# Substitutions in a minibinder against an Enterobacter GPW/gp25 family protein

The target is a GPW/gp25 family protein from Enterobacter, possibly one domain of it, and the binder is a 63-residue miniprotein. Every structure here, and every gain, loss or tie, is a computational estimate rather than a measurement.

Target sequence: MTISLLHRLKNKGDSPRNTHTEYKESVCALFVDLCLLFSSRPLLPEDNKFPSLEKSVLNYGIRIIQDSMIKESKELMTEKLAKNIVQALYLYERRLSNITISRYNVTAEKISYRVDGLFNGNPLVFIVSWETSVSSYSLDAIL

Starting design: SNKIKAEHLPVYEKDGKIRIPLRNIEGGVSIELYFDSKEDAKAAAKEIVKKYPQYENVLKELQ

Predicted starting complex, target first:
Amino acid sequence: MTISLLHRLKNKGDSPRNTHTEYKESVCALFVDLCLLFSSRPLLPEDNKFPSLEKSVLNYGIRIIQDSMIKESKELMTEKLAKNIVQALYLYERRLSNITISRYNVTAEKISYRVDGLFNGNPLVFIVSWETSVSSYSLDAIL
Amino acid sequence: SNKIKAEHLPVYEKDGKIRIPLRNIEGGVSIELYFDSKEDAKAAAKEIVKKYPQYENVLKELQ
Repeated sequence: MTISLLHRLKNKGDSPRNTHTEYKESVCALFVDLCLLFSSRPLLPEDNKFPSLEKSVLNYGIRIIQDSMIKESKELMTEKLAKNIVQALYLYERRLSNITISRYNVTAEKISYRVDGLFNGNPLVFIVSWETSVSSYSLDAIL
Repeated sequence: SNKIKAEHLPVYEKDGKIRIPLRNIEGGVSIELYFDSKEDAKAAAKEIVKKYPQYENVLKELQ
């Protein structure tokens, strides 16, 4: 009993260090979950006509851009991929809010976006890159 | 089909930051997390491994 009471009185001045550490640990857990999301592909087709399935586990993941779209226009590919990323985050990562995405760098081999959002009310920024030759994502964050 | 198959990648210090790589071979995803100190990186690695034991090599590298 006495130790618990002393901890409550002692913590009345709240240590910023403990709060800061818990935030970084929570953000790391977020990025591991993002690893799974970005590693996954929806099973539902893009032209799915059943709205009730849109938020289901069958739609989990990030849609890959079709080769026909790549041939048609780099600008269309870049815009479509950004929409696919934001949609997946909106549907499946509820710890993030106020999500916005913008181009960071676009080359022939790589499309990079800056993603801004709020993680549990705190600003979070990370870079998402798509490398077309190997069809893979990379995420970068300074924590 | 939604699986993590971790790749063994080095943890190292560069330009005053500790880099923790998380790669999932199954879906072709690479994540790079940068920390200001080894203490922060080690704490983060412990939390990562609790949820995804497949990345336990990261803790080994930080010792």

The binder's third strand, G28 to Y34, pairs with the target's C-terminal stretch through backbone hydrogen bonds to Y137, L139, A141 and L143. Binder V29, I31, L33 and F35 face a hydrophobic surface that includes target C28, F31, C35 and F38. The binder's first helix lies against the target helix, where binder D40 and K51 form salt bridges with target K24 and D33.

Each variant is built on the running best and compared with it. Substitutions always refer to the binder.

## Variant 1: S30T

S30, in the pairing strand, makes backbone hydrogen bonds to target Y137 and L139. The predicted verdict is an equivalent binder, so serine stays. Threonine keeps both bonds. It generally suits strands, but contacts gained and lost elsewhere bring no net benefit here.

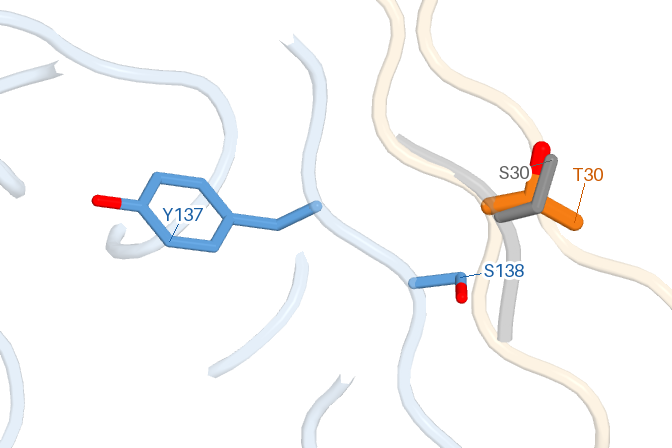
S30T beside target Y137 and S138, with the old side chain gray, the new one orange and target residues blue. Dashes in these pictures mark polar contacts in a single prediction; only those that persist from model to model count as bonds in the text.

## Variant 2: E32N

E32 pairs with the backbone of target L139 and A141, and its side chain rests against target D140. With E32N, the binder is predicted to hold the target far more firmly, and this becomes the running best. Asparagine keeps the pairing and hydrogen-bonds to D140. The likely explanation is that two neighboring negative charges give way to a compatible donor and acceptor.

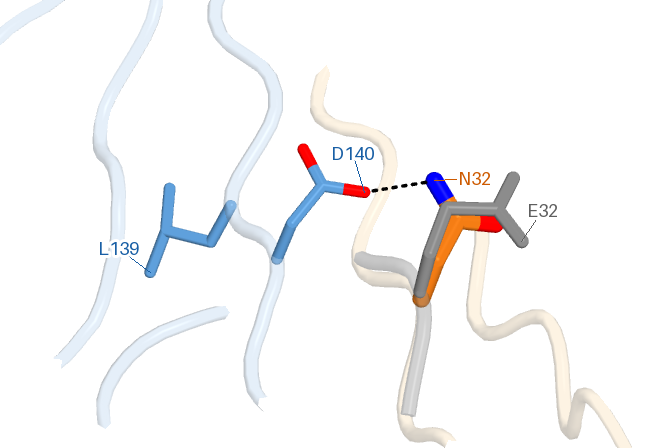
E32N beside target L139 and D140.

## Variant 3: G27T + I31V

Loop residue G27 only grazes target S39 and R41, while strand residue I31 packs against target F31, C35 and L139. The pair is predicted to make little difference to binding and is not kept. T27 hydrogen-bonds to target S39, and V31 retains isoleucine's partners. Nearby, binder G28 trades its backbone bond to target Y137 for one to S136, so new bonds come with a loss.

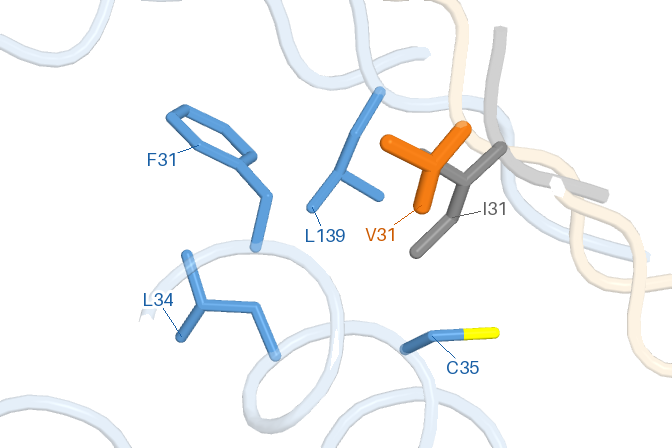
I31V among target F31, L34, C35 and L139.

## Variant 4: D40W

D40, in the first helix, forms a salt bridge with target K24. The model's verdict is an impaired binder. Tryptophan lies against target K10, H20 and K24, but that extra surface probably cannot replace a negative charge in this lysine-bearing patch. Aspartate stays.

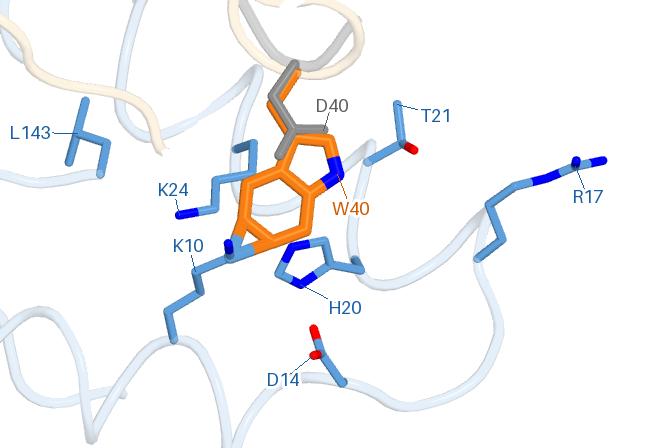
D40W near target K10, H20 and K24.

## Variant 5: G27T + N32E

G27 has little target contact, and N32 hydrogen-bonds to target D140. With both replaced, the binder is predicted to hold the target much less firmly, so neither is kept. T27 reaches target S39, while glutamate loses the bond to D140. Restored repulsion would fit variant 2, although this pair alone cannot assign the blame.

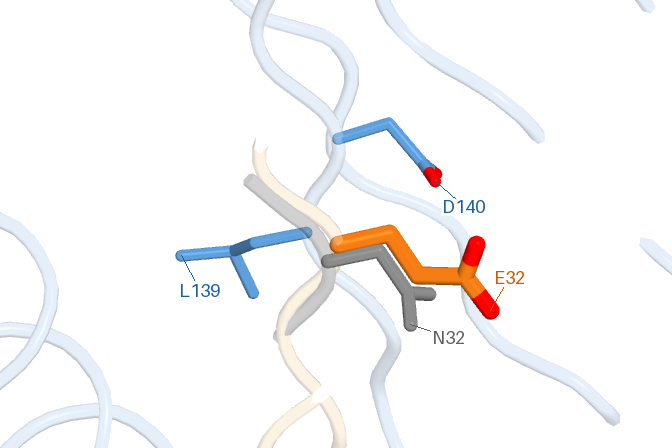
N32E beside target L139 and D140.

## Variant 6: S1T + G28L

S1, at the N-terminus, has no stable target contact, and G28 pairs with the backbone of target Y137. These substitutions are predicted to make binding far worse and are dropped. T1 still has no steady partner, and L28 keeps the backbone bond. Leucine might crowd the start of the strand, but the contacts give no clear cause and neither change is tested alone.

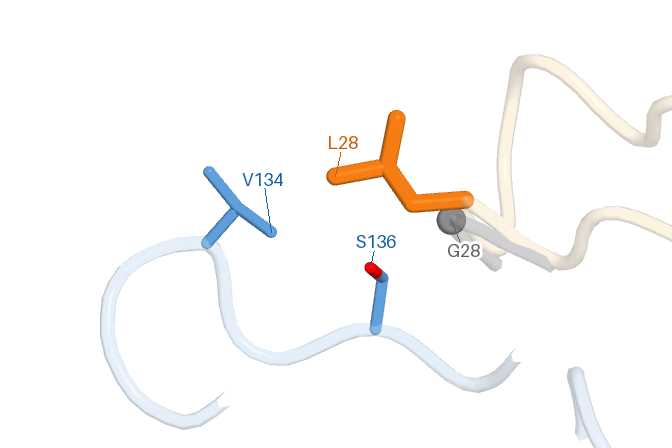
G28L near target V134 and S136.

## Variant 7: G27T

Here the only change is at G27, the loop glycine skimming target S39 and R41. The computed verdict is an equivalent binder, and glycine stays. Threonine bonds to target S39 and, through its backbone, S136, while binder G28 loses its pairing with target Y137. This tie points to N32E as the main cost in variant 5.

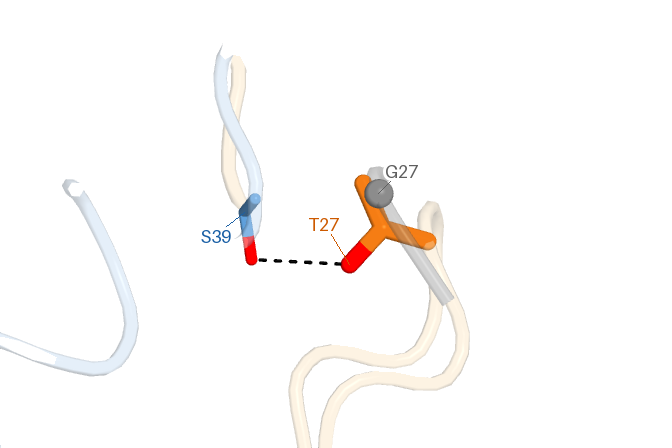
G27T beside target S39.

## Variant 8: K51R

K51, in the first helix, forms a salt bridge with target D33. With K51R, the binder is expected to hold the target about as firmly, so lysine stays. Arginine keeps the bridge and adds packing against target A29. It also sits near the positive charge of target R95, which may offset any gain.

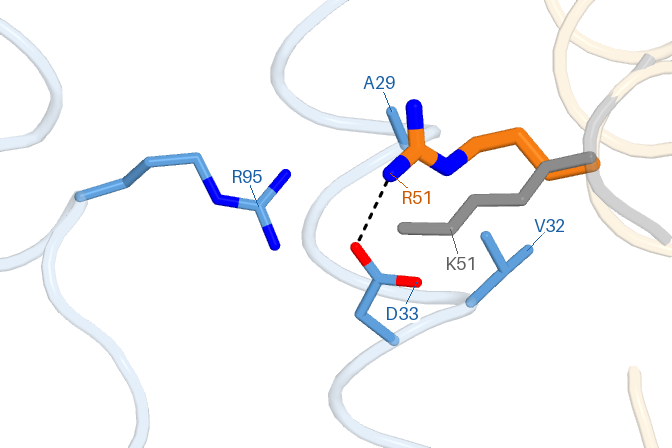
K51R among target A29, V32, D33 and R95.

## Variant 9: L33M

L33, in the pairing strand, packs against target F31 and L143. L33M is predicted to make the design bind worse and is not kept. Methionine retains both partners and also reaches target C28. Its longer, more flexible chain may simply fit less snugly than leucine.

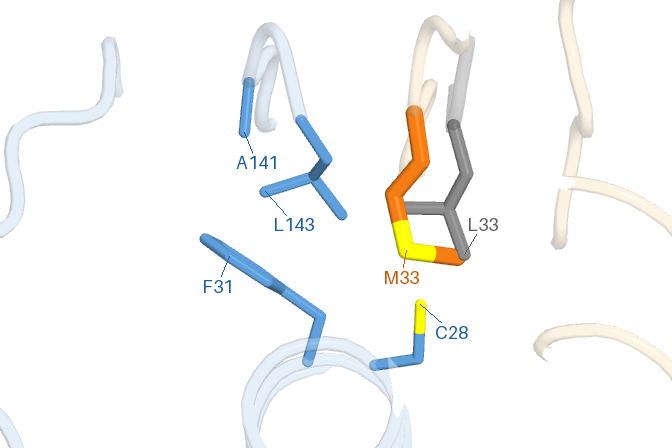
L33M among target C28, F31, A141 and L143.

## Variant 10: Y34L

Y34 pairs with the backbone of target A141 and L143 and lies against target I142. The predicted verdict is a severely impaired binder, so tyrosine stays. Leucine keeps those contacts, though binder G28 loses its bond to target Y137. The local contacts don't explain so large a drop, but a flat ring may cover this strand better.

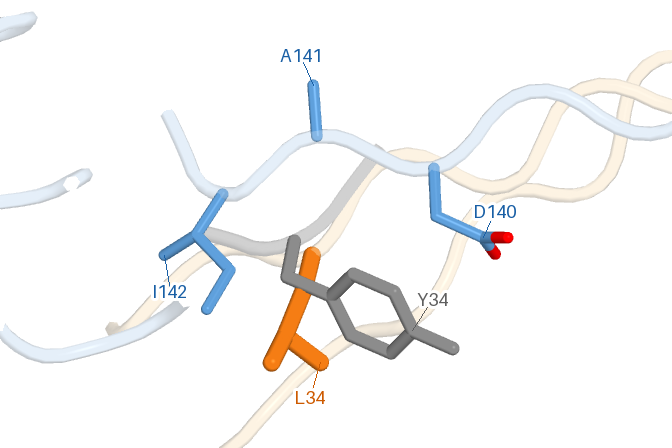
Y34L beside target D140, A141 and I142.

## Variant 11: N24L

N24, in the second strand, hydrogen-bonds to target S39. With N24L, the modelled binder holds the target far less firmly, and asparagine stays. Leucine packs against target C35 and L36 but cannot make the hydrogen bond, and the pairing of binder G28 with target Y137 also goes. The polar link apparently matters more than added hydrophobic contact.

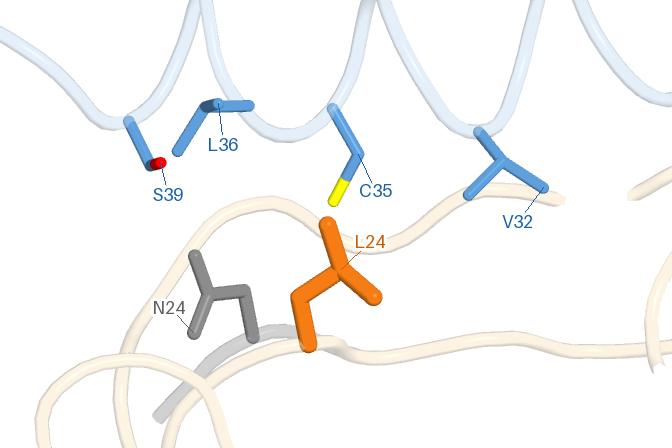
N24L near target V32, C35, L36 and S39.

## Variant 12: I31V

I31 sits against target F31, C35 and L139. I31V alone is predicted to make the design bind better, and it joins N32 in the running best. Valine keeps all three partners, while binder G28 gains a bond to target S136 and binder V29 packs against target Y137. The smaller side chain may let the strand settle closer. The tie in variant 3 suggests that this benefit depends on the neighboring loop.

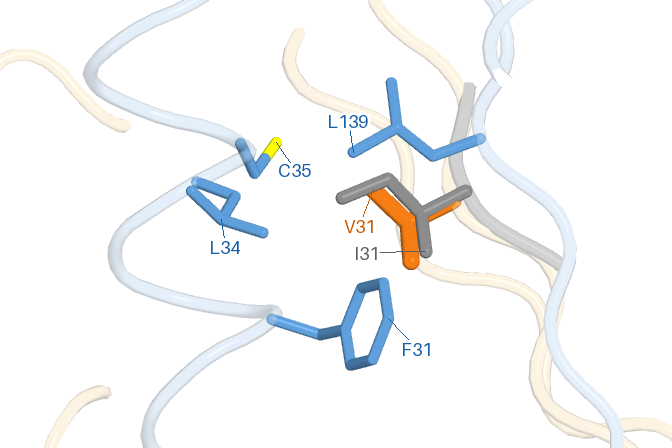
I31V among target F31, L34, C35 and L139.

## Variant 13: S30T + L33M

S30 pairs with target Y137 and L139, and L33 packs against target F31 and L143. The computed verdict is an equivalent binder, so the pair is not kept. T30 preserves the pairing and M33 again reaches target C28, but the two contacts gained in variant 12 disappear. Methionine's earlier penalty does not show, perhaps because T30 or V31 compensates.

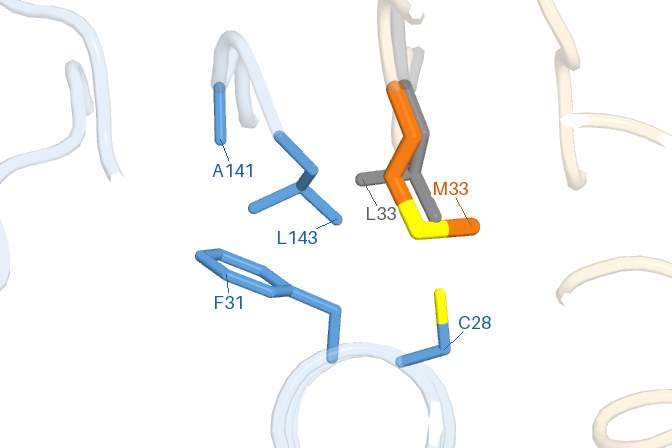
L33M among target C28, F31, A141 and L143.

## Variant 14: E47V

E47, in the first helix, rests against target E25, a like charge. With E47V, the binder is predicted to hold the target less firmly, so glutamate stays. Valine still touches E25 and removes the charge pairing, but binder D40 and I48 lose packing against target K24 and C28. Valine is a poor helix former and may unsettle this helix.

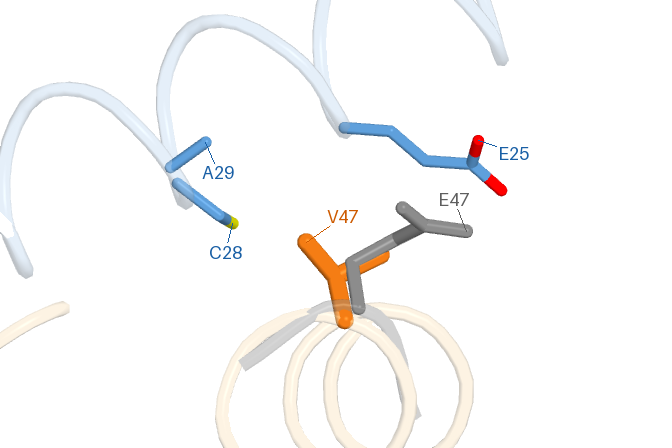
E47V near target E25, C28 and A29.

## Variant 15: K17R + S30T

K17, in the second strand, only brushes target H7 and I142 in the running best, and S30 pairs with target Y137 and L139. Together the substitutions are predicted to improve binding, and both are carried forward. R17 hydrogen-bonds to H7 and packs against I142, T30 keeps the pairing, and binder Y34 gains a bond to target D140. Arginine's reach is a plausible contributor, but K17R is never tested alone, so the credit belongs to the pair.

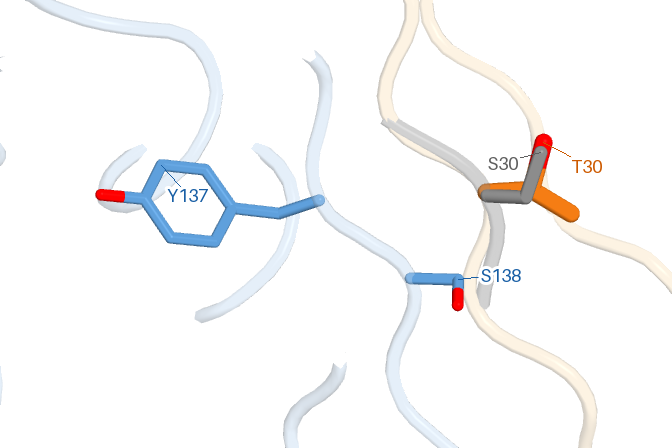
S30T beside target Y137 and S138.

## Variant 16: K3G + K51R

K3, in the N-terminal loop, makes only glancing contact with target L36, while K51 bridges to target D33 close to target R95. The predicted verdict is an equivalent binder, and neither change is kept. G3 remains peripheral. R51 packs against target A29 and loses both the salt bridge and the like-charge contact, which may roughly cancel.

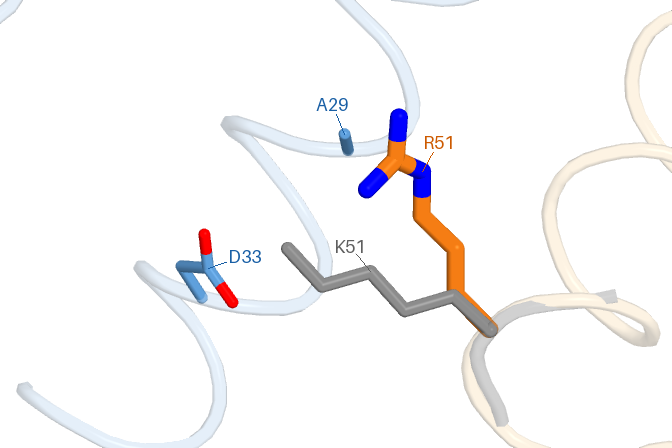
K51R near target A29 and D33.

## Variant 17: A6L

A6, also in the N-terminal loop, has no stable contact with the target. With A6L, the binder is predicted to hold the target far less firmly, so alanine stays. Leucine finds no steady partner either, and binder R17 loses its bond to target H7. The effect is probably indirect, perhaps from bulk disturbing the binder's own packing.

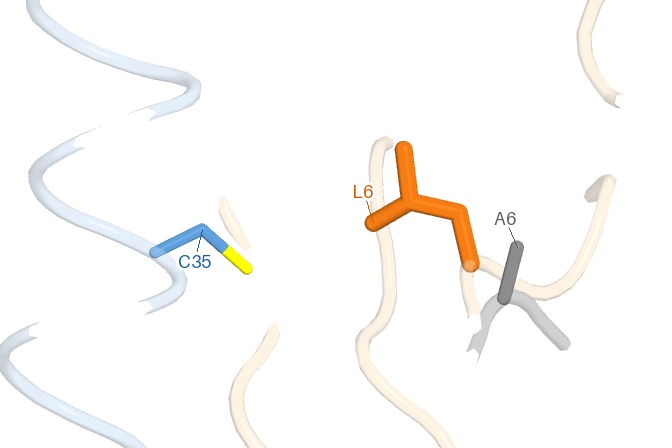
A6L with target C35.

## Variant 18: A6L + K51R

A6 lies off the interface, and K51 bridges to target D33. This combination is predicted to make binding far worse and is dropped. L6 again has no steady contact, while R51 keeps the bridge and touches target A29. Since K51R alone was neutral on an earlier background, A6L is the likely cause.

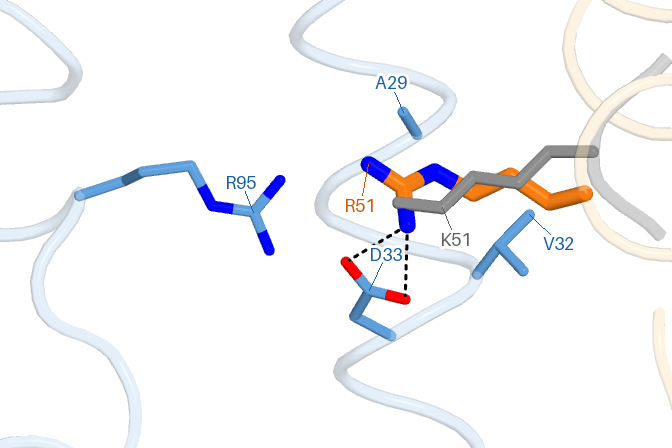
K51R among target A29, V32, D33 and R95.

## Variant 19: L33Y

L33 fills the space next to target F31 and L143. The model's verdict is a severely impaired binder, so leucine stays. Tyrosine keeps both partners and hydrogen-bonds to the backbone of target C28 and V32. However, binder R17 loses target H7 and I142, and binder D36 loses its salt bridge to target K10. The ring may be too large, shifting the binder at the expense of those contacts.

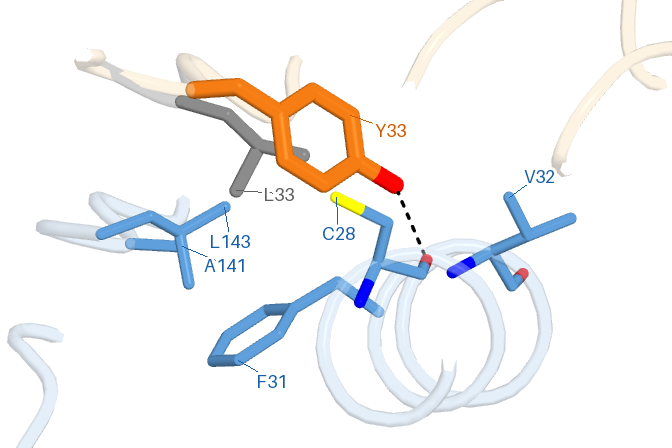
L33Y among target C28, F31, V32, A141 and L143.

## The overall best design

The best design is variant 15, which carries K17R + S30T + I31V + E32N. It is predicted to bind far better than the start, with a confidently modelled interface.

Final sequence: SNKIKAEHLPVYEKDGRIRIPLRNIEGGVTVNLYFDSKEDAKAAAKEIVKKYPQYENVLKELQ

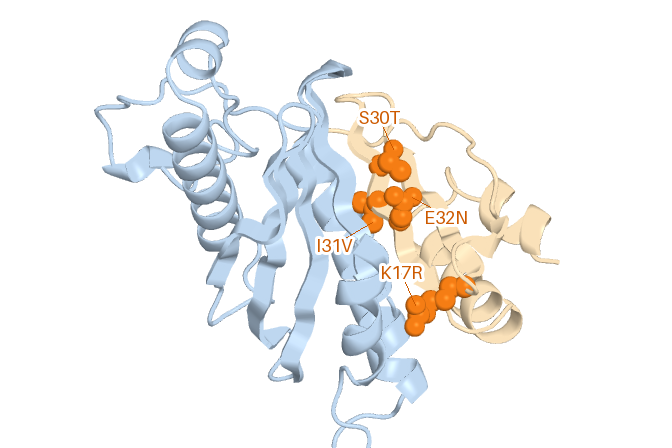
The final complex, with the target pale blue, the binder pale orange and the side chains that differ from the start as orange spheres.

## What this target wants from a binder

The predictions favor a strand paired with target Y137 through L143, with modest aliphatic side chains facing target F31: valine at binder position 31 and leucine at 33. On the strand's other face, they favor a neutral hydrogen-bonding residue at 32, opposite target D140, and tyrosine at 34 over target I142.

Around that strand, the favored binder residues are N24 for target S39, D40 for the target's lysines, and R17 reaching target H7 and I142, introduced together with T30. Binder I48 and Y52 cover target V32, and position 51, facing target D33, accepts lysine or arginine.

The predictions argue against an acid opposite target D140, bulk at binder positions 6 and 33, and leucine at 34, with leucine at 28 also suspect. They also disfavor the hydrophobic replacements tried at 24, 40 and 47, even where these add contacts or remove an apparent charge conflict.